# Reshaping a minibinder against a SprT-like protein

The target is the SprT-like domain-containing protein of Bradyrhizobium elkanii.

Target sequence: MILPLNAEVLARTYDYLCELPPFSKYNLPPSEDIKFTVIRSRKVFGRYFIDGGVHHIEISRANVGSHIVLLSTMSHEILHLHLEEVGACDMHGPVFQKFADRICKIHGFDRLTF

Starting binder: MSLLGKLSDLAYQLLLKGVSGDQDTKDTVEEFRKEASKLSSDVFEKLDSAVKEYQKVNKSNSPKKIVQFFDVYFKFHKLILLQRLKENQ

Structure prediction before any mutation:
């Protein structure tokens, strides 16, 4: 069954995760400052990028088929946003991996697919 | 009633009550927490299935109603997650 994702669901998912550790300590922007888009890509689960000074988070309805995968995928993109904001973005380098370890340990996400 | 069926009923009751925040909603949340504590390590898979079944039965084009189904999942997920974090400390 495909999850009925829409932009409001994505914003709500973001807000939910921001209430929880470790994200609650990251001083993340409010969801109103982020453009959430549901995409249909089979190549990626999600994306984060900045365009015209605006944060964008995209989540694939084709690949995100469960609520736990939704939470894991959104957490991945939030981590990119956080590292971009603190000037420590290394894509999926050692800094990303260190934060990913902590996030997956706290939330019980599958580290191999994070 | 199966354990999956019981969790589905509790999640559905919370969908009906979740906008009020009253004591009856609190009691239903606590009952769900007690039933979920009896589950194995796949409790999040069972929760996912229960919420999906409610979404299927209660189809809506309203974005607001669709978000409410995710809020049910999130509420239960938070209860289970926080309990597991406490146990791991």

Nothing here is measured in a lab: every structure and every effect is a computed prediction.

## Helix 3 and the edges of the site

The V51T form of the binder is predicted to grip the target less tightly than the starting design. V51, in helix 3, rests against target H67. Threonine is similar in size but trades a methyl for a hydroxyl, and it finds no lasting partner. Binder D48 also lets go of target S66 and H67, while helix 1 picks up contacts with target H67 and M1. The position may suit a nonpolar side chain better.

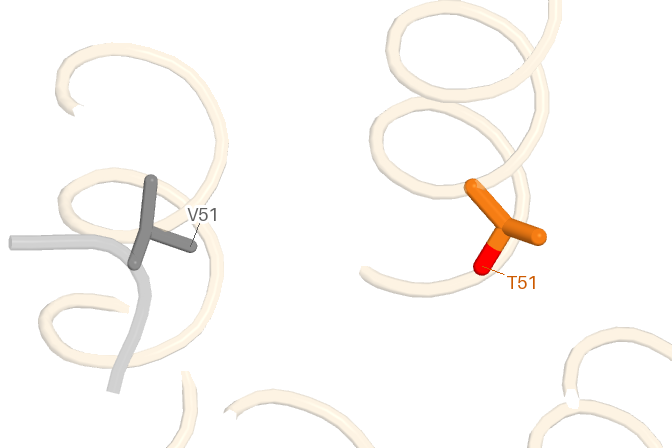
V51T, with the old binder laid onto the new pose; close-ups show old side chains in gray, new ones in orange and target residues, when near enough to draw, in blue. Dashes in these pictures mark polar contacts in a single prediction; a bond that most other predictions lack is treated as absent in the text.

Introduced into the incumbent, still the starting design, L16K/E45K/V67I produces a predicted loss in binding. K16 in helix 1 newly reaches target M1, position 45 stays out of contact, and I67 in helix 4 meets target E8, V9 and R12 just as valine does. Binder D48 again loses its contacts. No single swap can be blamed.

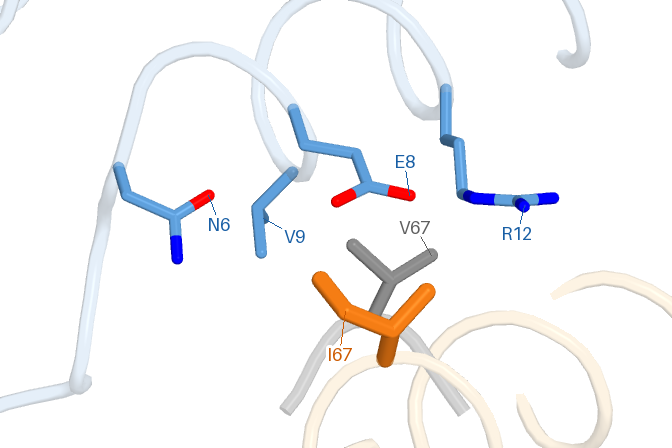
V67I beside target N6, E8, V9 and R12.

With V51I, modelled binding suffers badly. The mutant cannot be placed reliably on the target, so there are no new contacts to read. Isoleucine is nonpolar like valine but one carbon larger. Taken with the threonine result, this suggests that both size and polarity matter at this spot beside target H67.

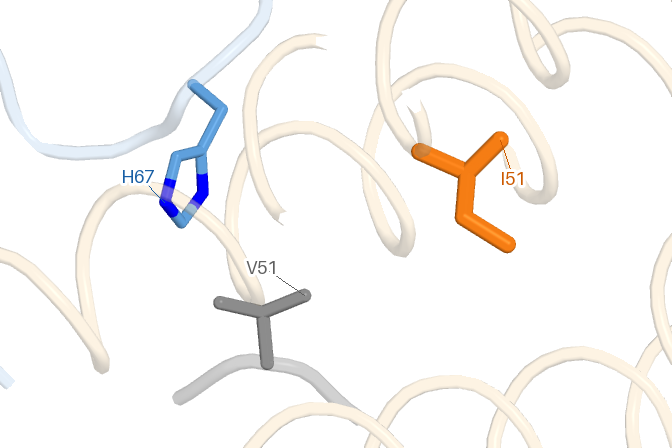
V51I laid onto the earlier design's pose, next to target H67.

Predicted affinity after Q23I/S41K/L85I is greatly improved, and this mutant becomes the incumbent. Neither loop position 23 nor helix 3 position 41 holds the target before or after, and I85 only grazes target I106, which L85 leans on.

The whole binder shifts, however. Its Y12 now meets target H67, its V19 meets target P4, and its K64 forms a salt bridge with target E8, while its D48 releases target S66 and H67. The gain plausibly comes from this new seating, though the contacts do not reveal which swap causes it.

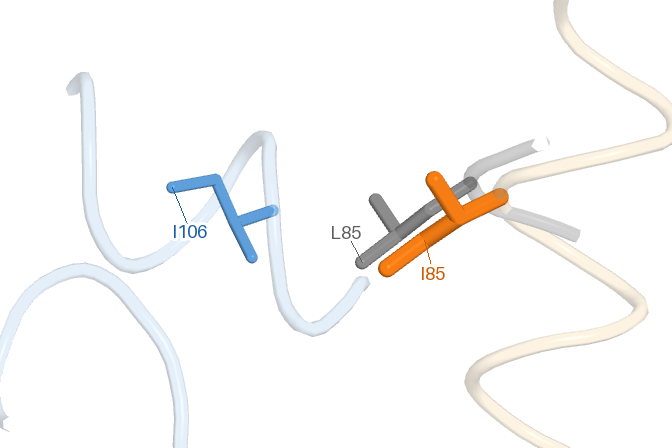
L85I beside target I106.

## The aromatic residues of helices 4 and 1

Here F70Y lowers predicted binding relative to the new incumbent. F70, in helix 4, lies against target V9. Tyrosine keeps that contact and adds a hydrogen bond to the backbone of target P4. A hydroxyl must shed water to enter a nonpolar patch, and the new bond may not repay that cost.

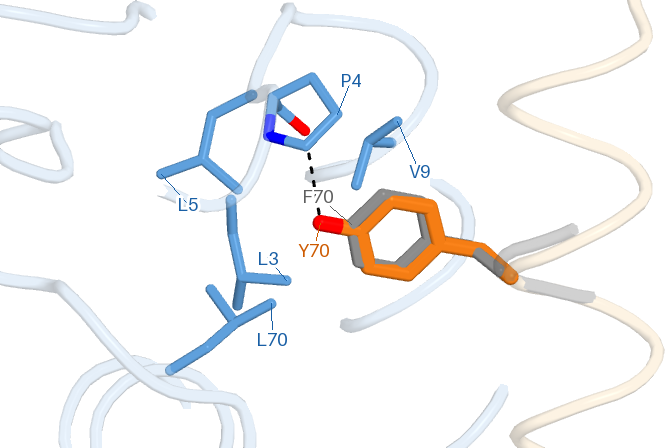
F70Y among target L3, P4, L5, V9 and L70.

L16T/F70V/F74M is a large loss for computed binding, and no dependable arrangement of the complex emerges. In the incumbent, L16 touches target M1, F70 touches target V9, and F74 spans target R12, T13 and Y16. Removing two aromatic rings probably hollows out the binding face of helix 4, although the three swaps cannot be judged separately.

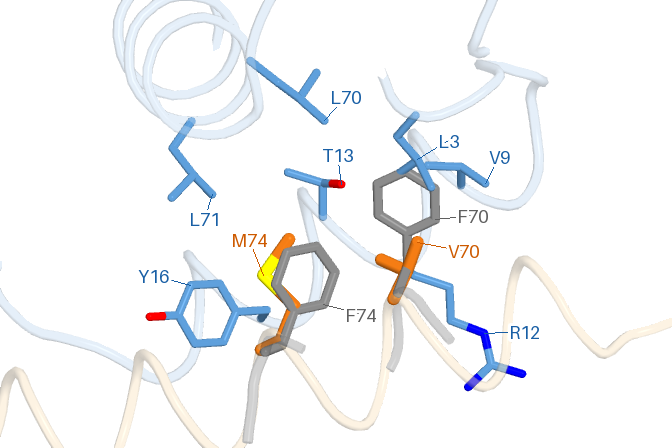
F74M and F70V with target V9, R12, T13, Y16 and nearby leucines.

The Y12F/L16V/V67I mutant is expected to hold the target far less tightly. In helix 1, F12 keeps tyrosine's contacts with target S66 and H67, and V16 still reaches target M1. I67 adds target V9 to its neighbours E8 and R12, and binder D71 settles against target R12. These contacts do not explain so large a drop.

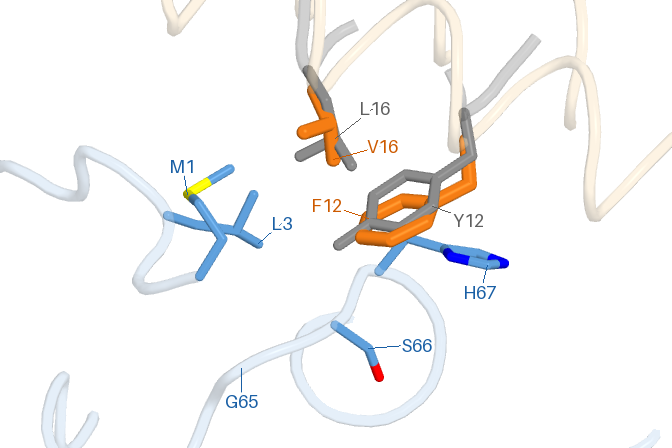
Y12F and L16V with target M1, L3, G65, S66 and H67.

Placed in the incumbent, Y12W produces a loss in modelled binding. The larger ring retains target S66 and H67 and extends to target L3, but binder Y73 loses its hydrogen bond to target H67. Tryptophan may disturb the fit around that histidine even while covering more surface.

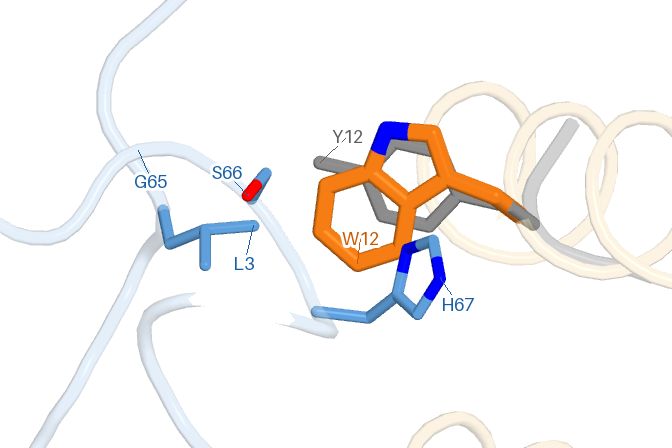
Y12W against target L3, G65, S66 and H67.

## Helix 4 and the loop before it

As for D71N/F74L/L81A, predicted binding suffers severely, and the binder's position becomes uncertain. The swaps remove the charge that pairs D71 with target R12, the F74 ring that covers target R12, T13 and Y16, and most of the L81 side chain that meets target H107. Any of these could contribute.

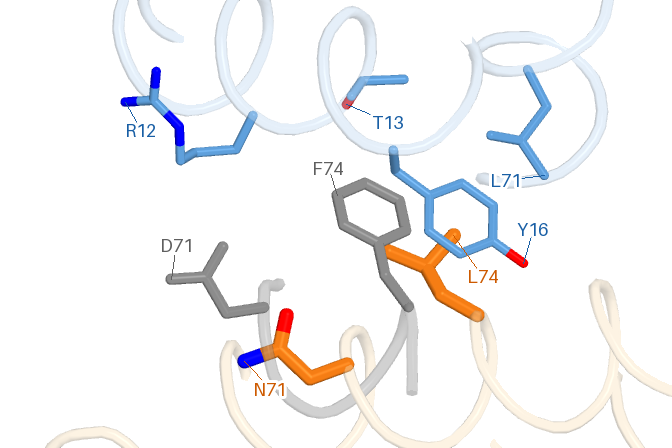
F74L and D71N with target R12, T13, Y16 and L71.

Computed affinity after V67D/Y73R/F74Q is sharply reduced, again without a trustworthy structure. V67 normally sits against target E8 and R12, so aspartate might be repelled by the glutamate. Y73 both touches and hydrogen-bonds to target H67, and F74 supplies a broad nonpolar surface. Flexible polar chains are probably poor substitutes for these rings.

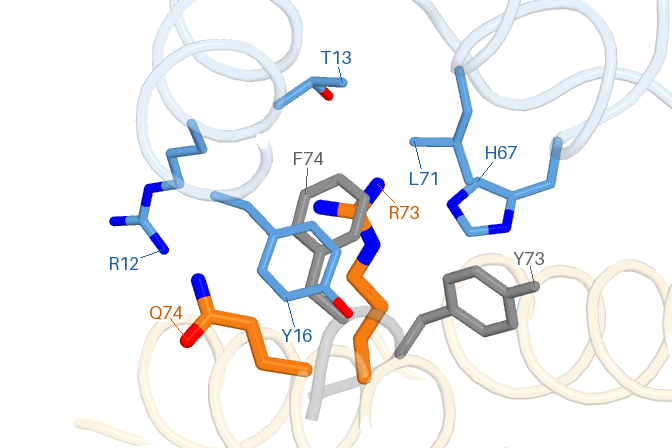
F74Q and Y73R with target R12, T13, Y16, H67 and L71.

Here L16K/K64D/V67I lowers predicted binding steeply. K16 still touches target M1, I67 adds target V9, and binder L15 and L81 gain target H67 and L20, respectively. In the loop, however, D64 loses the salt bridge that lysine makes with target E8. Putting an acid near an acid is a plausible cause, but both other swaps also appear in earlier losing mutants.

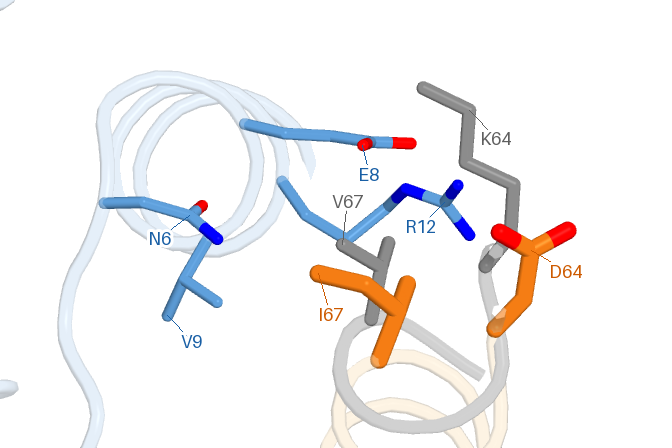
V67I and K64D near target N6, E8, V9 and R12.

Y12F/I66L/V67A is a heavy loss for modelled binding. F12 stays on target S66 and H67, L66 keeps target P4 and adds V9, and A67 still meets target E8 and R12. Binder D71 also comes to rest against target R12, so the contacts offer no clear cause. Both mutants carrying Y12F fare badly, which hints that the hydroxyl matters, but neither isolates that swap.

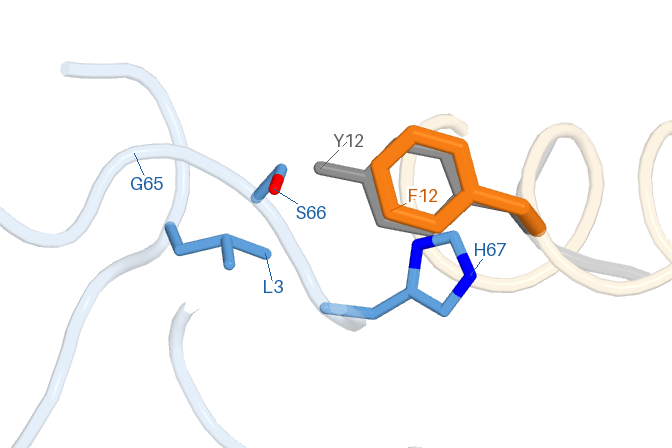
Y12F beside target L3, G65, S66 and H67.

## Around target H67 and R12

The S8D form of the binder is predicted to grip the target more tightly, and it becomes the incumbent. S8, in helix 1, has no stable partner on the target, whereas aspartate forms a hydrogen bond with target H67. Binder Y12 also gains target L3, while binder Y73 gives up its own hydrogen bond to the histidine. A carboxylate is a good acceptor for a histidine NH, and it may serve better here than the tyrosine hydroxyl.

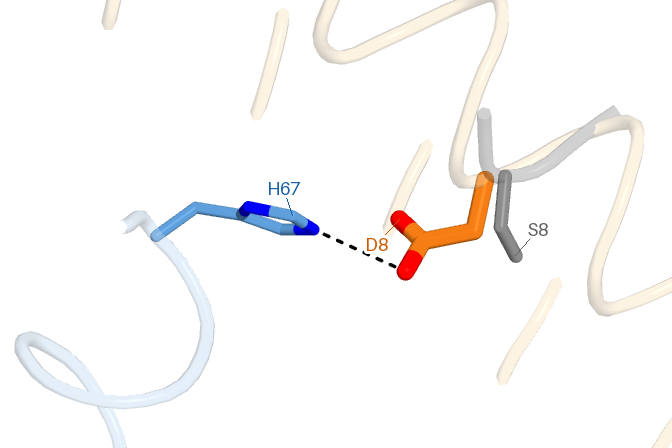
S8D next to target H67.

Introduced into this incumbent, I66E/F70M/F74S produces a large predicted loss in binding and leaves no credible docking arrangement. The original side chains cover target P4, V9, R12, T13 and Y16. Replacing them with a charge, a flexible chain and a small polar group probably breaks up the nonpolar centre of the interface.

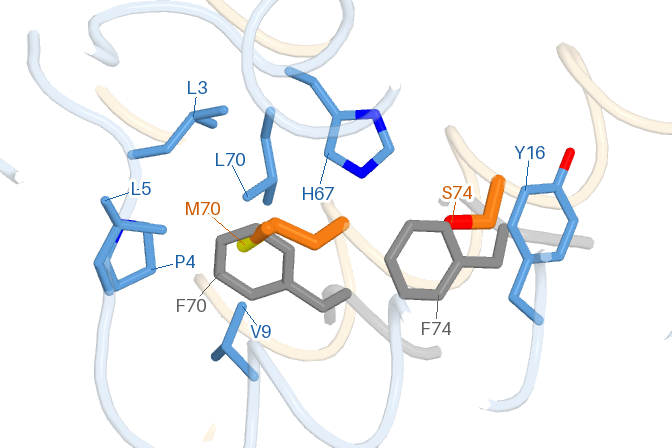
F70M and F74S with target L3, P4, L5, V9, Y16, H67 and L70.

In the case of Y73D, computed binding suffers. Aspartate keeps tyrosine's contact with target H67 and adds a hydrogen bond to it. Binder Y12 gains a hydrogen bond to the backbone of target G65, and binder F70 gains target L3 and L5. These additions do not account for the decline. Perhaps the ring shields the histidine better, or a second acid is unwelcome with binder D8 already engaged there.

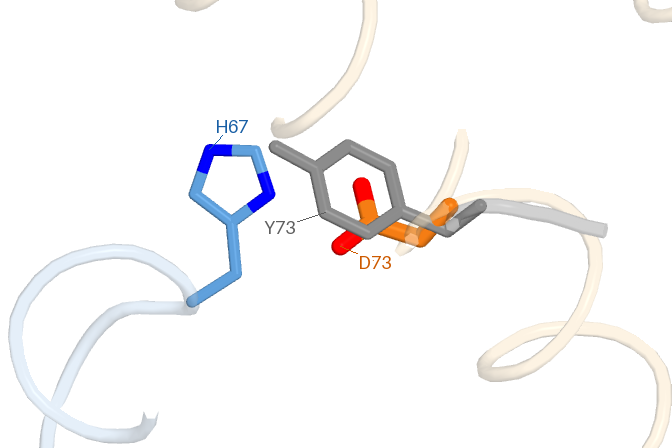
Y73D next to target H67.

Predicted affinity after D71Q is about unchanged, so the incumbent stays. Glutamine lies against target R12 in place of aspartate's salt bridge. Binder V67 and F74 lose touch with that arginine, while binder Y73 regains its hydrogen bond to target H67. Either the salt bridge contributes little or the rearrangement offsets its loss.

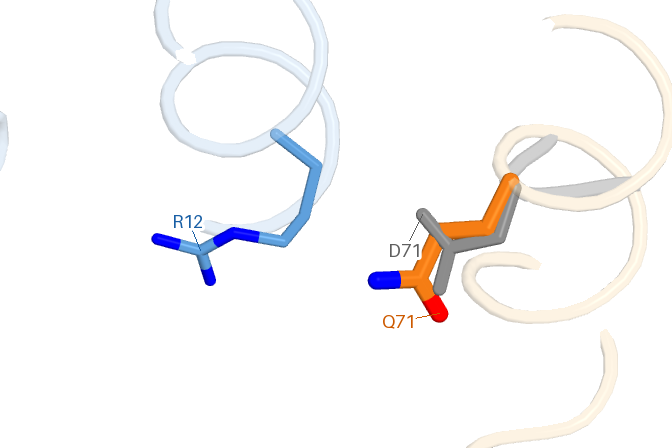
D71Q next to target R12.

## The interface as a whole

The best design carries S8D/Q23I/S41K/L85I. It is predicted to bind far better than the starting design, and its interface is modelled with confidence.

Final binder: MSLLGKLDDLAYQLLLKGVSGDIDTKDTVEEFRKEASKLSKDVFEKLDSAVKEYQKVNKSNSPKKIVQFFDVYFKFHKLILLQRIKENQ

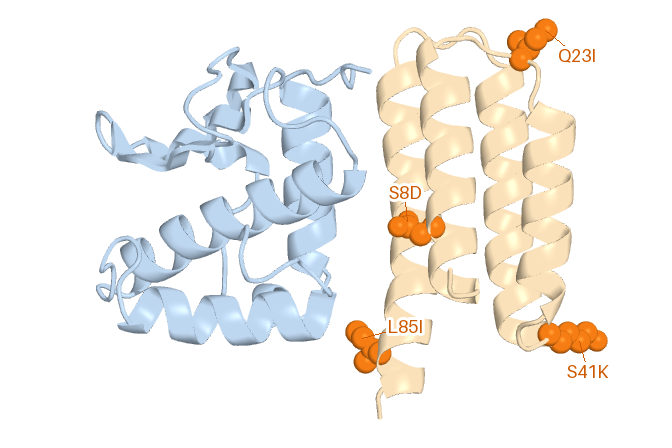
The final complex, with the target in pale blue, the binder in pale orange and the side chains changed by S8D/Q23I/S41K/L85I as orange spheres.

The predictions favor a largely nonpolar, aromatic face on helix 4: I66 on target P4, V67 on target E8 and R12, F70 on target V9, and F74 across target R12, T13 and Y16. Farther along, binder H77 and K78 engage target Y16, and binder L81 meets target L20 and H107, though none is tested alone. At the rim, binder K64 and K78 pair with target E8 and E19, while position 71 accepts aspartate or glutamine.

Around target H67, the predictions favor aspartate at binder position 8 and tyrosines at 12 and 73. They also favor keeping I23, K41 and I85 together, in a seating where binder L16 and V19 cover target M1 and P4.

They disfavor a hydroxyl on the binder's ring at 70, tryptophan at 12, aspartate at 73 and, in the starting design, threonine or isoleucine at 51. Every combination that replaces binder F74, V67, L16 or K64 also loses predicted binding, so those residues are safest kept, although their individual contributions remain unknown.